# Nanobody mutations against a Deinococcus PDZ domain-containing protein

The target is a PDZ domain-containing protein from Deinococcus.

Target sequence: MNHRGQLRLLRRHQPGHQGLGTTGAWLEPLRDGRGVRCRMAHKGSPAEQAGLRGGDEIVAIDGADVRDTLFHELRLGAAPGVSSTYRVRRASRELDLTVTRVARPG

Starting nanobody, numbered sequentially along the chain: EVQLVESGGGVVQPGGSLRLSCAASGSISSINTMAWYRQAPGKQRELVALIWDDGETYSADSVKGRFTISRVNAKDTVYLQMNSLRPEDTALYYCYMLEPDGYGTLFYWGQGTLVTVSS

Folding the sequences together gives this model.
Amino acid sequence: MNHRGQLRLLRRHQPGHQGLGTTGAWLEPLRDGRGVRCRMAHKGSPAEQAGLRGGDEIVAIDGADVRDTLFHELRLGAAPGVSSTYRVRRASRELDLTVTRVARPG
Amino acid sequence: EVQLVESGGGVVQPGGSLRLSCAASGSISSINTMAWYRQAPGKQRELVALIWDDGETYSADSVKGRFTISRVNAKDTVYLQMNSLRPEDTALYYCYMLEPDGYGTLFYWGQGTLVTVSS
């Protein structure tokens, strides 16, 4: 189901963004295309308010290790109001941060 | 909104070369990450190469030394130079971009360009 939905989404550029909320974090893959790094958390966003910072590596999402998962295979989206708990490596320590999505602007 | 348009695919013999281009159009942030992915018949989509806004790159082990990703920021264009092509490189090649949207991350896929390597 999920792979088929992702394939249909890739064929139809636009539908993947509708109905999704946002944490306000700009997430990107690490240098081998796997894993997740927060490049920045927008001021005033749920991500910033939860304590996420630029430079953080997200090592797990809702208890699932993501360090070896290709970025495009991750299910990073969910509806407004849905929370995710990010386990974050910051320097030499790890933190659990829970971020609740809000409606995307526009 | 952003559109990605790939070009440069085609049929080539083993050992040949092709250069793929992906042009991005629309309102595009200067801070973005672009990539090439491919999907061969009966296989899952895989990352081929990735380039960040600072010019750092990554290439999958299966193409390292043969494929080179590059970009020209002034043109919002990313390229994939494919040398020493093999039959197993036959796939639909997709351009992919991540960029900020002022409140998170957006991602975009092109429709793909077909590369066929056969004798």
């Amino acid at each position: 189901m999920n792979h088929r939905g992702q394939l249909r989404l890739l064929r139809r550029h636009q539908p993947g963004h509708q109905g999704l909320g946002t944490t306000g974090a700009w997430l990107e893959p690490l240098r081998d295309g796997r894993g997740v790094r927060c490049r920045m958390a927008h001021k005033g966003s749920p991500a910033e308010q939860a304590g996420l910072r630029g430079g953080d590596e997200i090592v797990a999402i809702d208890g699932a290790d993501v360090r070896d998962t290709l970025f495009h295979e991750l299910r990073l989206g969910a509806a407004p109001g849905v929370s995710s708990t990010y386990r974050v490596r910051r320097a030499s320590r790890e933190l659990d941060l829970t971020v609740t999505r809000v409606a995307r602007p526009g | 909104e952003v559109q990605l348009v790939e070009s440069g695919g085609g049929v080539v013999q083993p050992g040949g070369s092709l250069r793929l281009s992906c042009a991005a159009s629309g309102s595009i942030s200067s801070i973005n990450t672009m990539a090439w992915y491919r999907q061969a018949p009966g296989k899952q989509r895989e990352l081929v190469a990735l380039i960040w806004d600072d010019g750092e790159t990554y290439s999958a082990d299966s193409v390292k030394g043969r494929f080179t990703i590059s970009r020209v920021n002034a043109k919002d264009t990313v390229y994939l130079q494919m040398n020493s092509l093999r039959p197993e490189d036959t796939a639909l090649y997709y351009c992919y971009m991540l960029e900020p949207d002022g409140y998170g991350t957006l991602f975009y896929w092109g429709q793909g360009t077909l590369v066929t390597v056969s004798s």

All structures and binding effects here come from computation rather than experiment.

## Glycine 102 to serine, threonine 105 to valine, leucine 106 to phenylalanine

With these three CDR3 mutations, the variant is expected to be a much weaker binder than the starting design, which remains the template. In the template, the Gly102 backbone hydrogen-bonds to target His42, Thr105 rests on Trp26 and bonds to the Leu27 backbone, and Leu106 lies against His17. The variant has no reliable pose. Valine lacks threonine's hydroxyl, a possible cost, but the three effects cannot be separated.

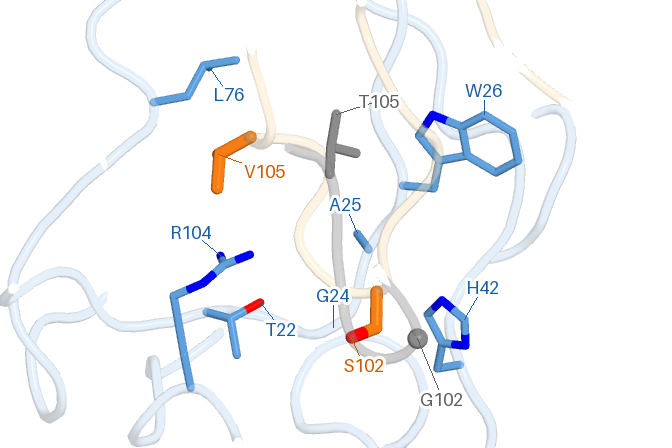
Threonine 105 to valine and glycine 102 to serine near target Trp26 and His42, with the variant laid onto the earlier pose (old side chains gray, new orange, target blue). The close-ups each come from a single predicted structure, whose polar contacts are dashed; the text goes by what most predictions agree on, which may be fewer bonds.

## Glycine 104 to leucine

This CDR3 variant comes out far behind in the prediction and is dropped. Gly104 only grazes target Thr22, Gly24, Ala25, Trp26 and His42, yet with leucine the model cannot place the nanobody with confidence. The glycine may occupy a tight space or allow a backbone bend that leucine resists.

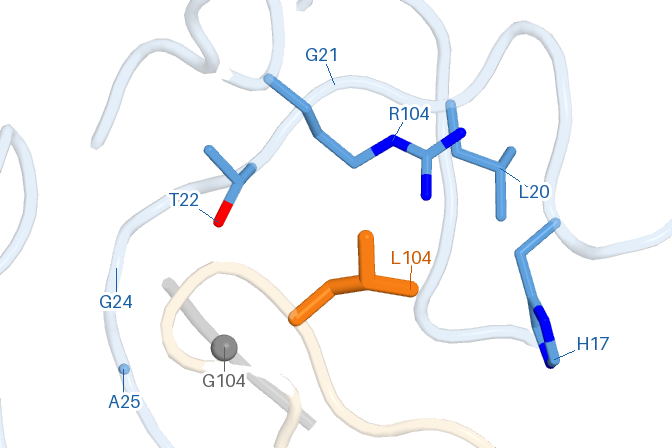
Glycine 104 to leucine near target Thr22, Gly24 and Ala25.

## Isoleucine 31 to tyrosine, tyrosine 58 to serine, tyrosine 96 to histidine

By the model, this variant is much less likely to bind, so the template stands. CDR1 position 31 still lies on target Trp26, and CDR3 position 96 still brushes His72. In CDR2, Ser58 gives up tyrosine's contact with target Asp32 but bonds to the Arg31 backbone. The pose shifts, parting Gly102 from target His42 and framework Trp109 from Leu10. No single mutation can be blamed.

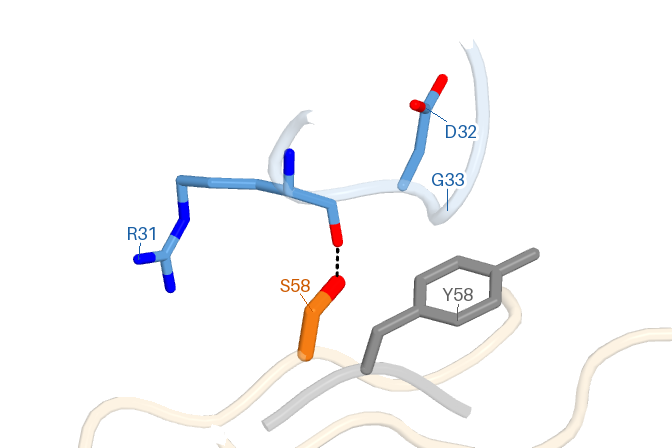
Tyrosine 58 to serine beside target Arg31, Asp32 and Gly33.

## Threonine 105 to glutamine

Predicted binding is about unchanged by this CDR3 mutation, and threonine stays. Glutamine trades the contact with target Trp26 and the bond to Leu27 for hydrogen bonds to Thr23 and the Ala25 backbone, while leaning on Leu27. Binder Leu106 also reaches target Arg104, and Tyr103 loses its packing on Thr22. One set of polar contacts seems to substitute for another.

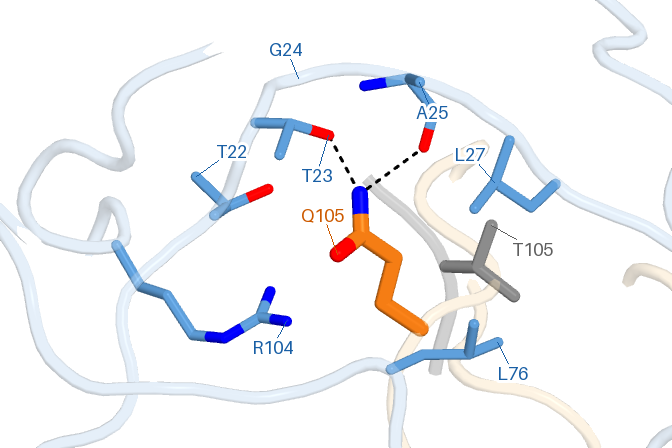
Threonine 105 to glutamine among target Thr23, Ala25 and Leu27.

## Tyrosine 96 to arginine, tyrosine 103 to glutamine, tyrosine 108 to glycine

Replacing these three CDR3 tyrosines leaves the prediction roughly level, and the template is kept. The variant docks differently. Arg96 presses on target His72, while Gly108 skims Arg12 and His13. Position 103 leaves target Thr22, Gly24 and Pro105 to meet Leu20 and Gly77 and bond to the Gly21 backbone. The changed pose means this says little about each tyrosine's original role.

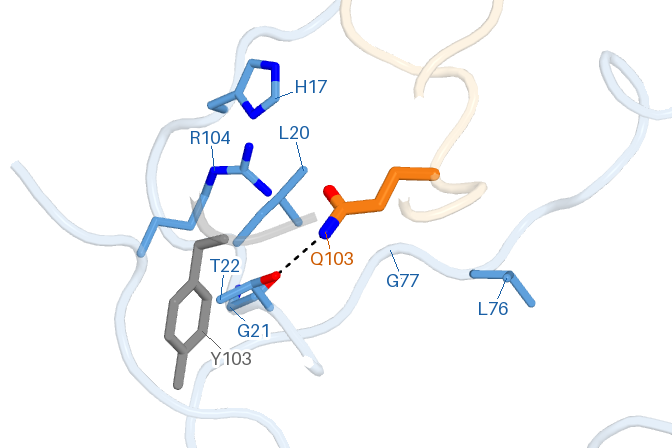
Tyrosine 103 to glutamine near target Leu20, Gly21 and Gly77, with the old binder laid onto the new pose.

## Isoleucine 31 to histidine, tryptophan 52 to tyrosine, threonine 105 to tyrosine

A much weaker binder is expected from this variant, which is set aside. In the template, Ile31 and Thr105 both touch target Trp26, and CDR2's Trp52 covers the loop from Pro29 to Arg31. No dependable pose emerges after mutation. A smaller ring at 52 or crowding around Trp26 could be responsible, though neither is tested alone.

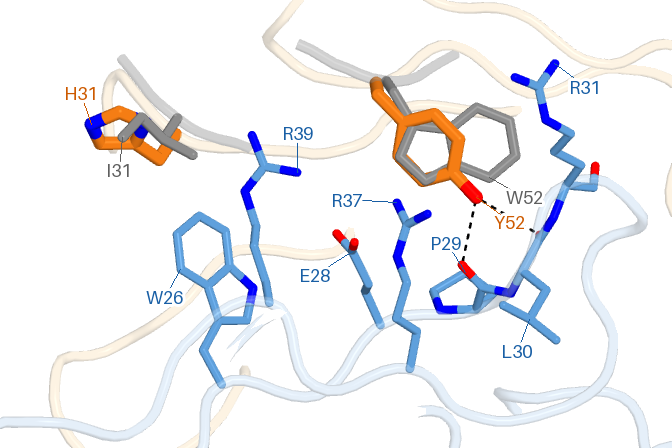
Tryptophan 52 to tyrosine and isoleucine 31 to histidine near target Trp26, Pro29, Leu30 and Arg31.

## Proline 100 to aspartate

This CDR3 variant comes out far ahead in the prediction and becomes the template. Proline simply rests on target Trp26. Aspartate keeps that contact, and also touches and hydrogen-bonds to His42, whose ring is a natural partner for a carboxylate.

Further hydrogen bonds form from binder Asn32 to target Trp26, from the Gly104 backbone to target Arg104, and between the backbones of Thr105 and target Ala25. Lost are Gly102's bond to His42 and the packing of Tyr103 on Thr22 and Trp109 on Leu10. Removing the rigid proline may help CDR3 settle along the target strand that carries Ala25.

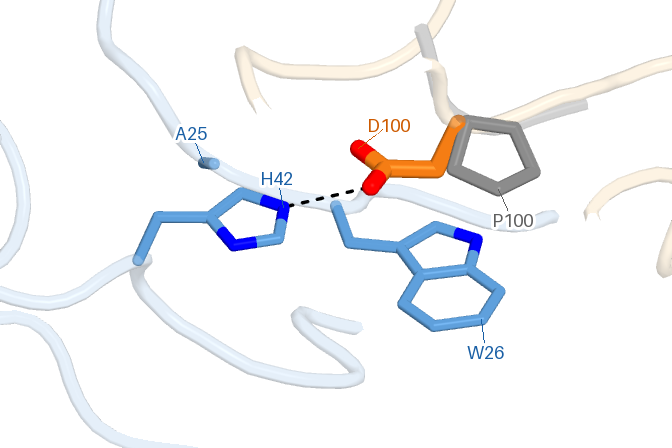
Proline 100 to aspartate beside target Trp26 and His42.

## Tyrosine 96 to lysine, phenylalanine 107 to histidine, tyrosine 108 to tryptophan

The model makes this CDR3 variant less likely to bind, and it is not kept. Lys96 only grazes target His72, where the template's tyrosine now packs. His107 retains the backbone bond to target His17 but rests on Phe71 instead, while Trp108 lies on His17 as tyrosine does. As the pose shifts, Ile31 replaces Asn32 at target Trp26. Looser contact with His72 might contribute, but the cause is unresolved.

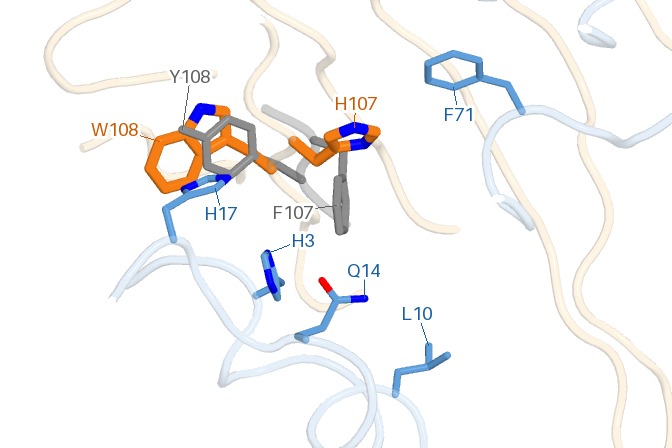
Phenylalanine 107 to histidine and tyrosine 108 to tryptophan near target Gln14, His17 and Phe71.

## Phenylalanine 107 to aspartate

With this CDR3 mutation the nanobody is expected to be a stronger binder, and it becomes the template. The backbone bond to target His17 survives, although the packing against it goes. The pose shifts and Ile31 again replaces Asn32 at Trp26, an exchange also seen in the previous, less favored variant. These contacts do not explain the gain. A negative charge may suit the target's arginine- and histidine-rich N-terminal region, but no salt bridge appears.

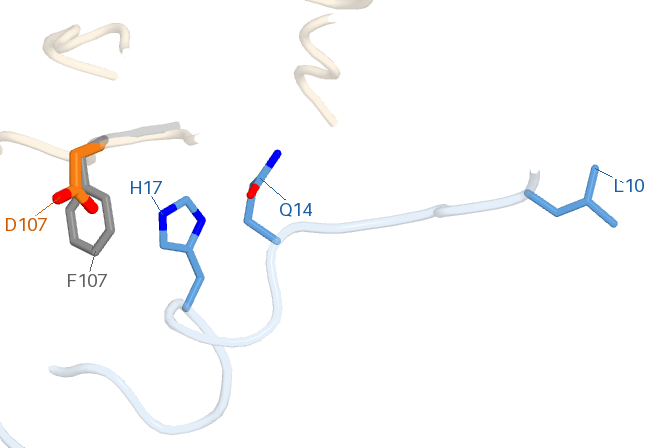
Phenylalanine 107 to aspartate near target Leu10, Gln14 and His17.

## Asparagine 32 to threonine, threonine 33 to valine, glutamate 99 to isoleucine

Together these mutations come out ahead in the prediction, and all three enter the template. None of the old residues holds a steady contact. In CDR1, Thr32 now hydrogen-bonds to target Trp26 and touches Glu28, while Val33 meets the nonpolar ring of Pro29. CDR3's Ile99 still has no steady partner. The pose shifts, with Ser30 taking Ile31's place on Trp26. Better CDR1 contact is a plausible reason, though no mutation is isolated.

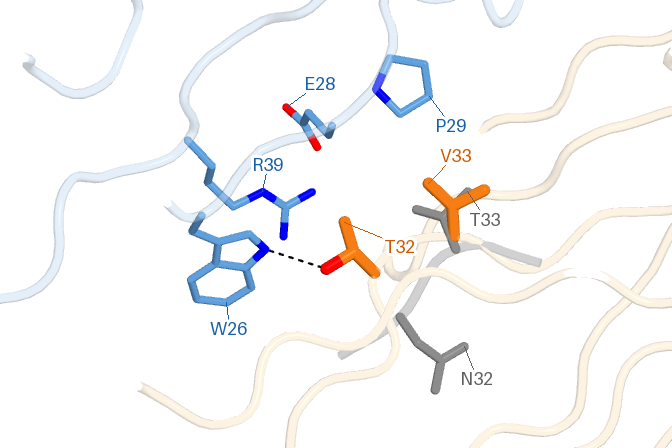
Asparagine 32 to threonine and threonine 33 to valine beside target Trp26, Glu28 and Pro29.

## Threonine 105 to leucine

Leucine at this CDR3 position is expected to give a weaker binder, so threonine stays. It keeps the backbone pairing with target Ala25 and the contact with Leu27, and even reaches Phe71. It cannot, however, make threonine's hydrogen bond to the Leu27 backbone. Since glutamine finds replacement bonds and holds level on the earlier template, a polar side chain seems worth more here than extra hydrophobic contact.

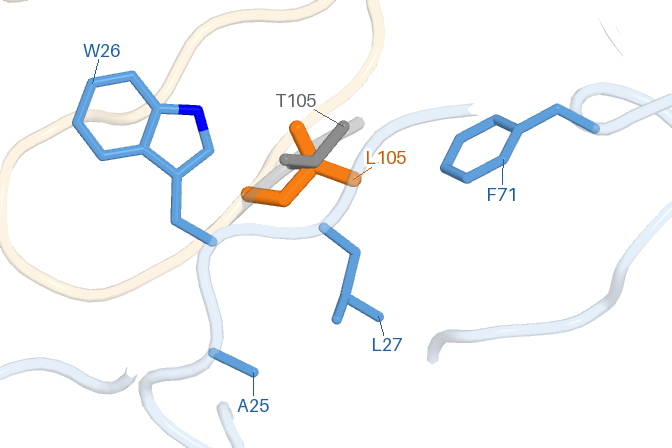
Threonine 105 to leucine near target Ala25, Leu27 and Phe71.

## Glycine 104 to leucine

On the current template, this CDR3 mutation again makes binding much less likely by the model, and it is discarded. Leucine touches target Leu20, Thr22 and Arg104, but glycine's backbone bond to that arginine disappears. So do the Thr105 pairing with target Ala25 and framework Tyr37's bond to His72, while Leu98 moves from Pro29 to Glu28. The added bulk appears to disturb contacts well beyond its own site.

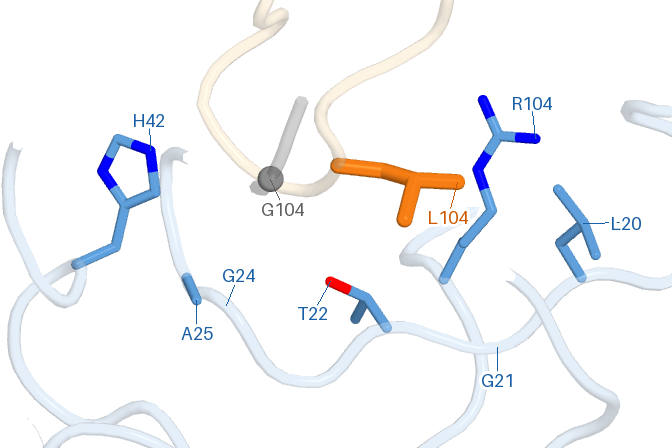
Glycine 104 to leucine among target Leu20, Thr22 and Arg104.

## Tyrosine 103 to valine

The variant comes out about even in the prediction, leaving the template unchanged. At this CDR3 position, valine preserves the backbone bond to target Thr22 and the contact with Pro105, and adds packing on Thr22. The aromatic ring seems dispensable, perhaps because the hydrogen bond comes from the main chain.

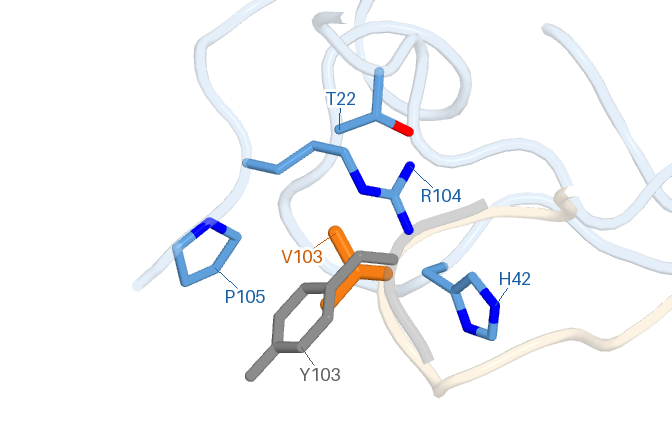
Tyrosine 103 to valine beside target Thr22 and Pro105.

## Tyrosine 103 to phenylalanine

This variant is expected to bind about as well as the template, which keeps its tyrosine. Phenylalanine reproduces both the backbone bond to target Thr22 and the contact with Pro105, suggesting that the hydroxyl adds little.

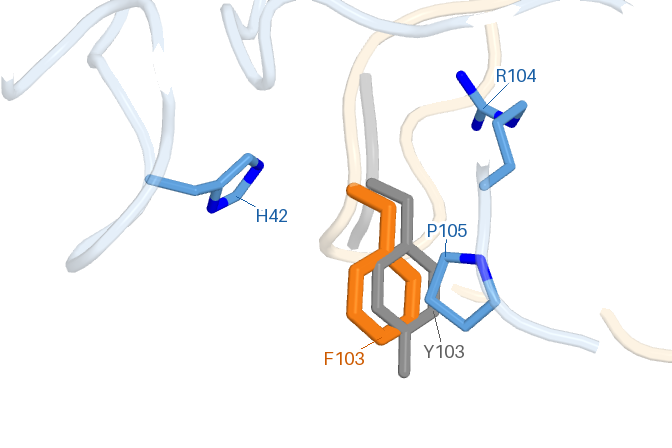
Tyrosine 103 to phenylalanine near target Arg104 and Pro105.

## Glycine 104 to arginine

Arginine in this CDR3 position falls far behind in the prediction and is not adopted. It bonds to the target's Gly21 backbone and touches Thr22, but puts a positive charge near the target's own Arg104, which glycine's backbone binds in the template. The pose shifts: Thr105 unpairs from target Ala25, Leu106 leaves target Arg104, and Leu98 moves from Pro29 to Glu28. Repulsion may contribute, but neutral leucine also fares badly, pointing to bulk or lost flexibility as the shared problem.

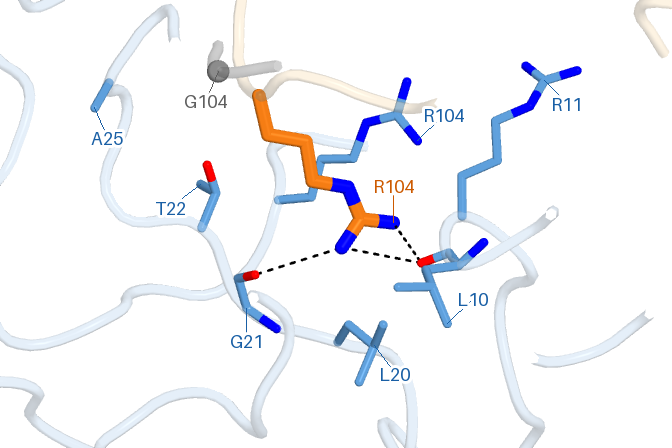
Glycine 104 to arginine near target Gly21, Thr22 and Arg104.

## Aspartate 100 to histidine

By the model, this CDR3 variant is less likely to bind, and aspartate is retained. Histidine still touches target Trp26 and His42 and hydrogen-bonds to the latter. However, Gly102 regains its bond to His42, while the Gly104 backbone loses target Arg104 and Thr105 unpairs from Ala25. This resembles the arrangement with proline, suggesting that aspartate's small size or charge helps position the loop.

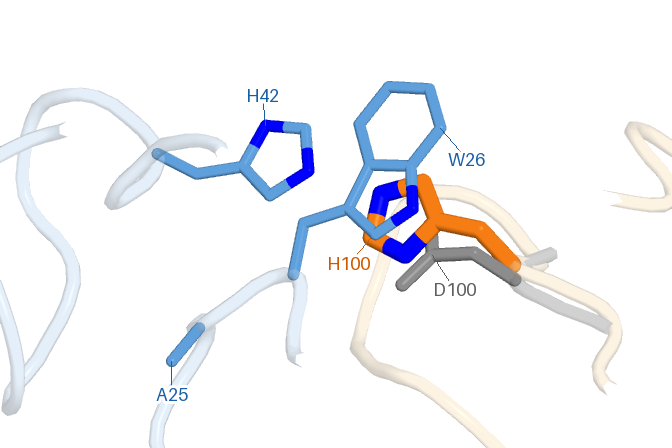
Aspartate 100 to histidine beside target Trp26 and His42.

## Tyrosine 58 to leucine, tyrosine 103 to phenylalanine, leucine 106 to phenylalanine

Expected binding stays about the same, and the template is kept. CDR2's Leu58 still touches target Asp32, and Phe103 keeps tyrosine's contacts. In CDR3, Phe106 adds target Leu20 and Thr22 to leucine's partners, His17 and Arg104. Gly102 gains a bond to target His42, but Leu98 leaves Pro29 and Gly104 loses its backbone bond to target Arg104. The gains and losses may cancel.

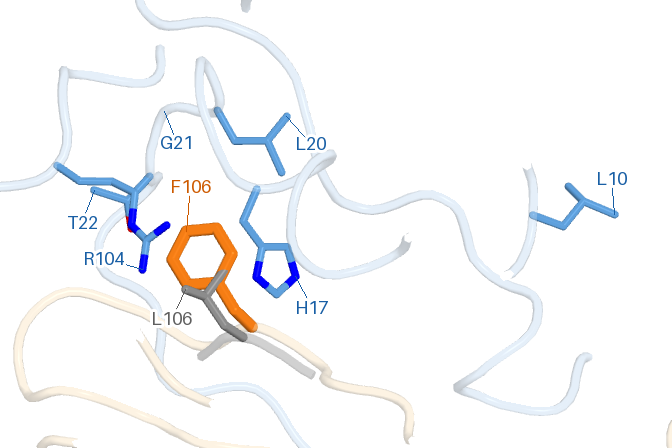
Leucine 106 to phenylalanine among target His17, Leu20, Thr22 and Arg104.

## The resulting design and what the target asks of a binder

The best design overall carries asparagine 32 to threonine, threonine 33 to valine, glutamate 99 to isoleucine, proline 100 to aspartate and phenylalanine 107 to aspartate. It comes out far ahead of the start in the prediction, with a confidently modelled interface.

Final sequence: EVQLVESGGGVVQPGGSLRLSCAASGSISSITVMAWYRQAPGKQRELVALIWDDGETYSADSVKGRFTISRVNAKDTVYLQMNSLRPEDTALYYCYMLIDDGYGTLDYWGQGTLVTVSS

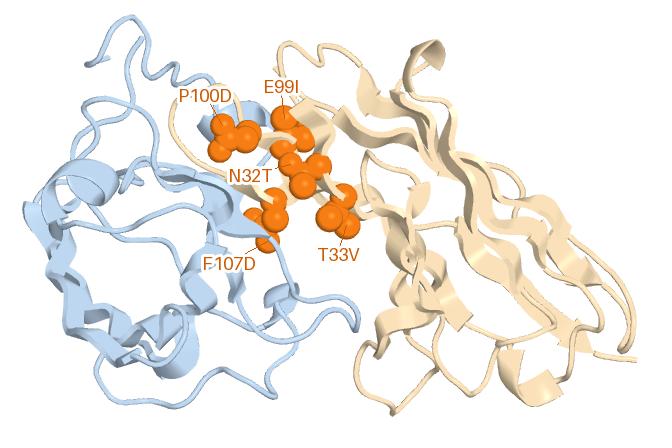
The whole final complex, with the target pale blue, the binder pale orange and the side chains that differ from the start as orange spheres.

The predictions favor a CDR3 that hydrogen-bonds along the target's Ala25 to Leu27 strand. They prefer aspartate at binder position 100, facing target Trp26 and His42, glycine at 104, and a polar side chain such as threonine at 105. Aspartate is favored over phenylalanine at 107, near target His17. In CDR1, small Thr32 and nonpolar Val33 fit against target Trp26, Glu28 and Pro29, though they are supported only as a set with Ile99. Position 103 accepts valine or phenylalanine.

The modelled interface also rests on residues never mutated alone. Binder Asp53 and Asp101 form salt bridges with target Arg39 and Arg104, respectively. Trp52 covers target Pro29 to Arg31, Leu98 meets Pro29 and Phe71, Leu47 touches Leu70, and Tyr37, Tyr96 and Trp109 gather around His72.

The predictions argue against bulky side chains at binder position 104, leucine at 105, and proline or histidine at 100. Added packing is not favored where it costs CDR3 its hydrogen bonds to the target strand.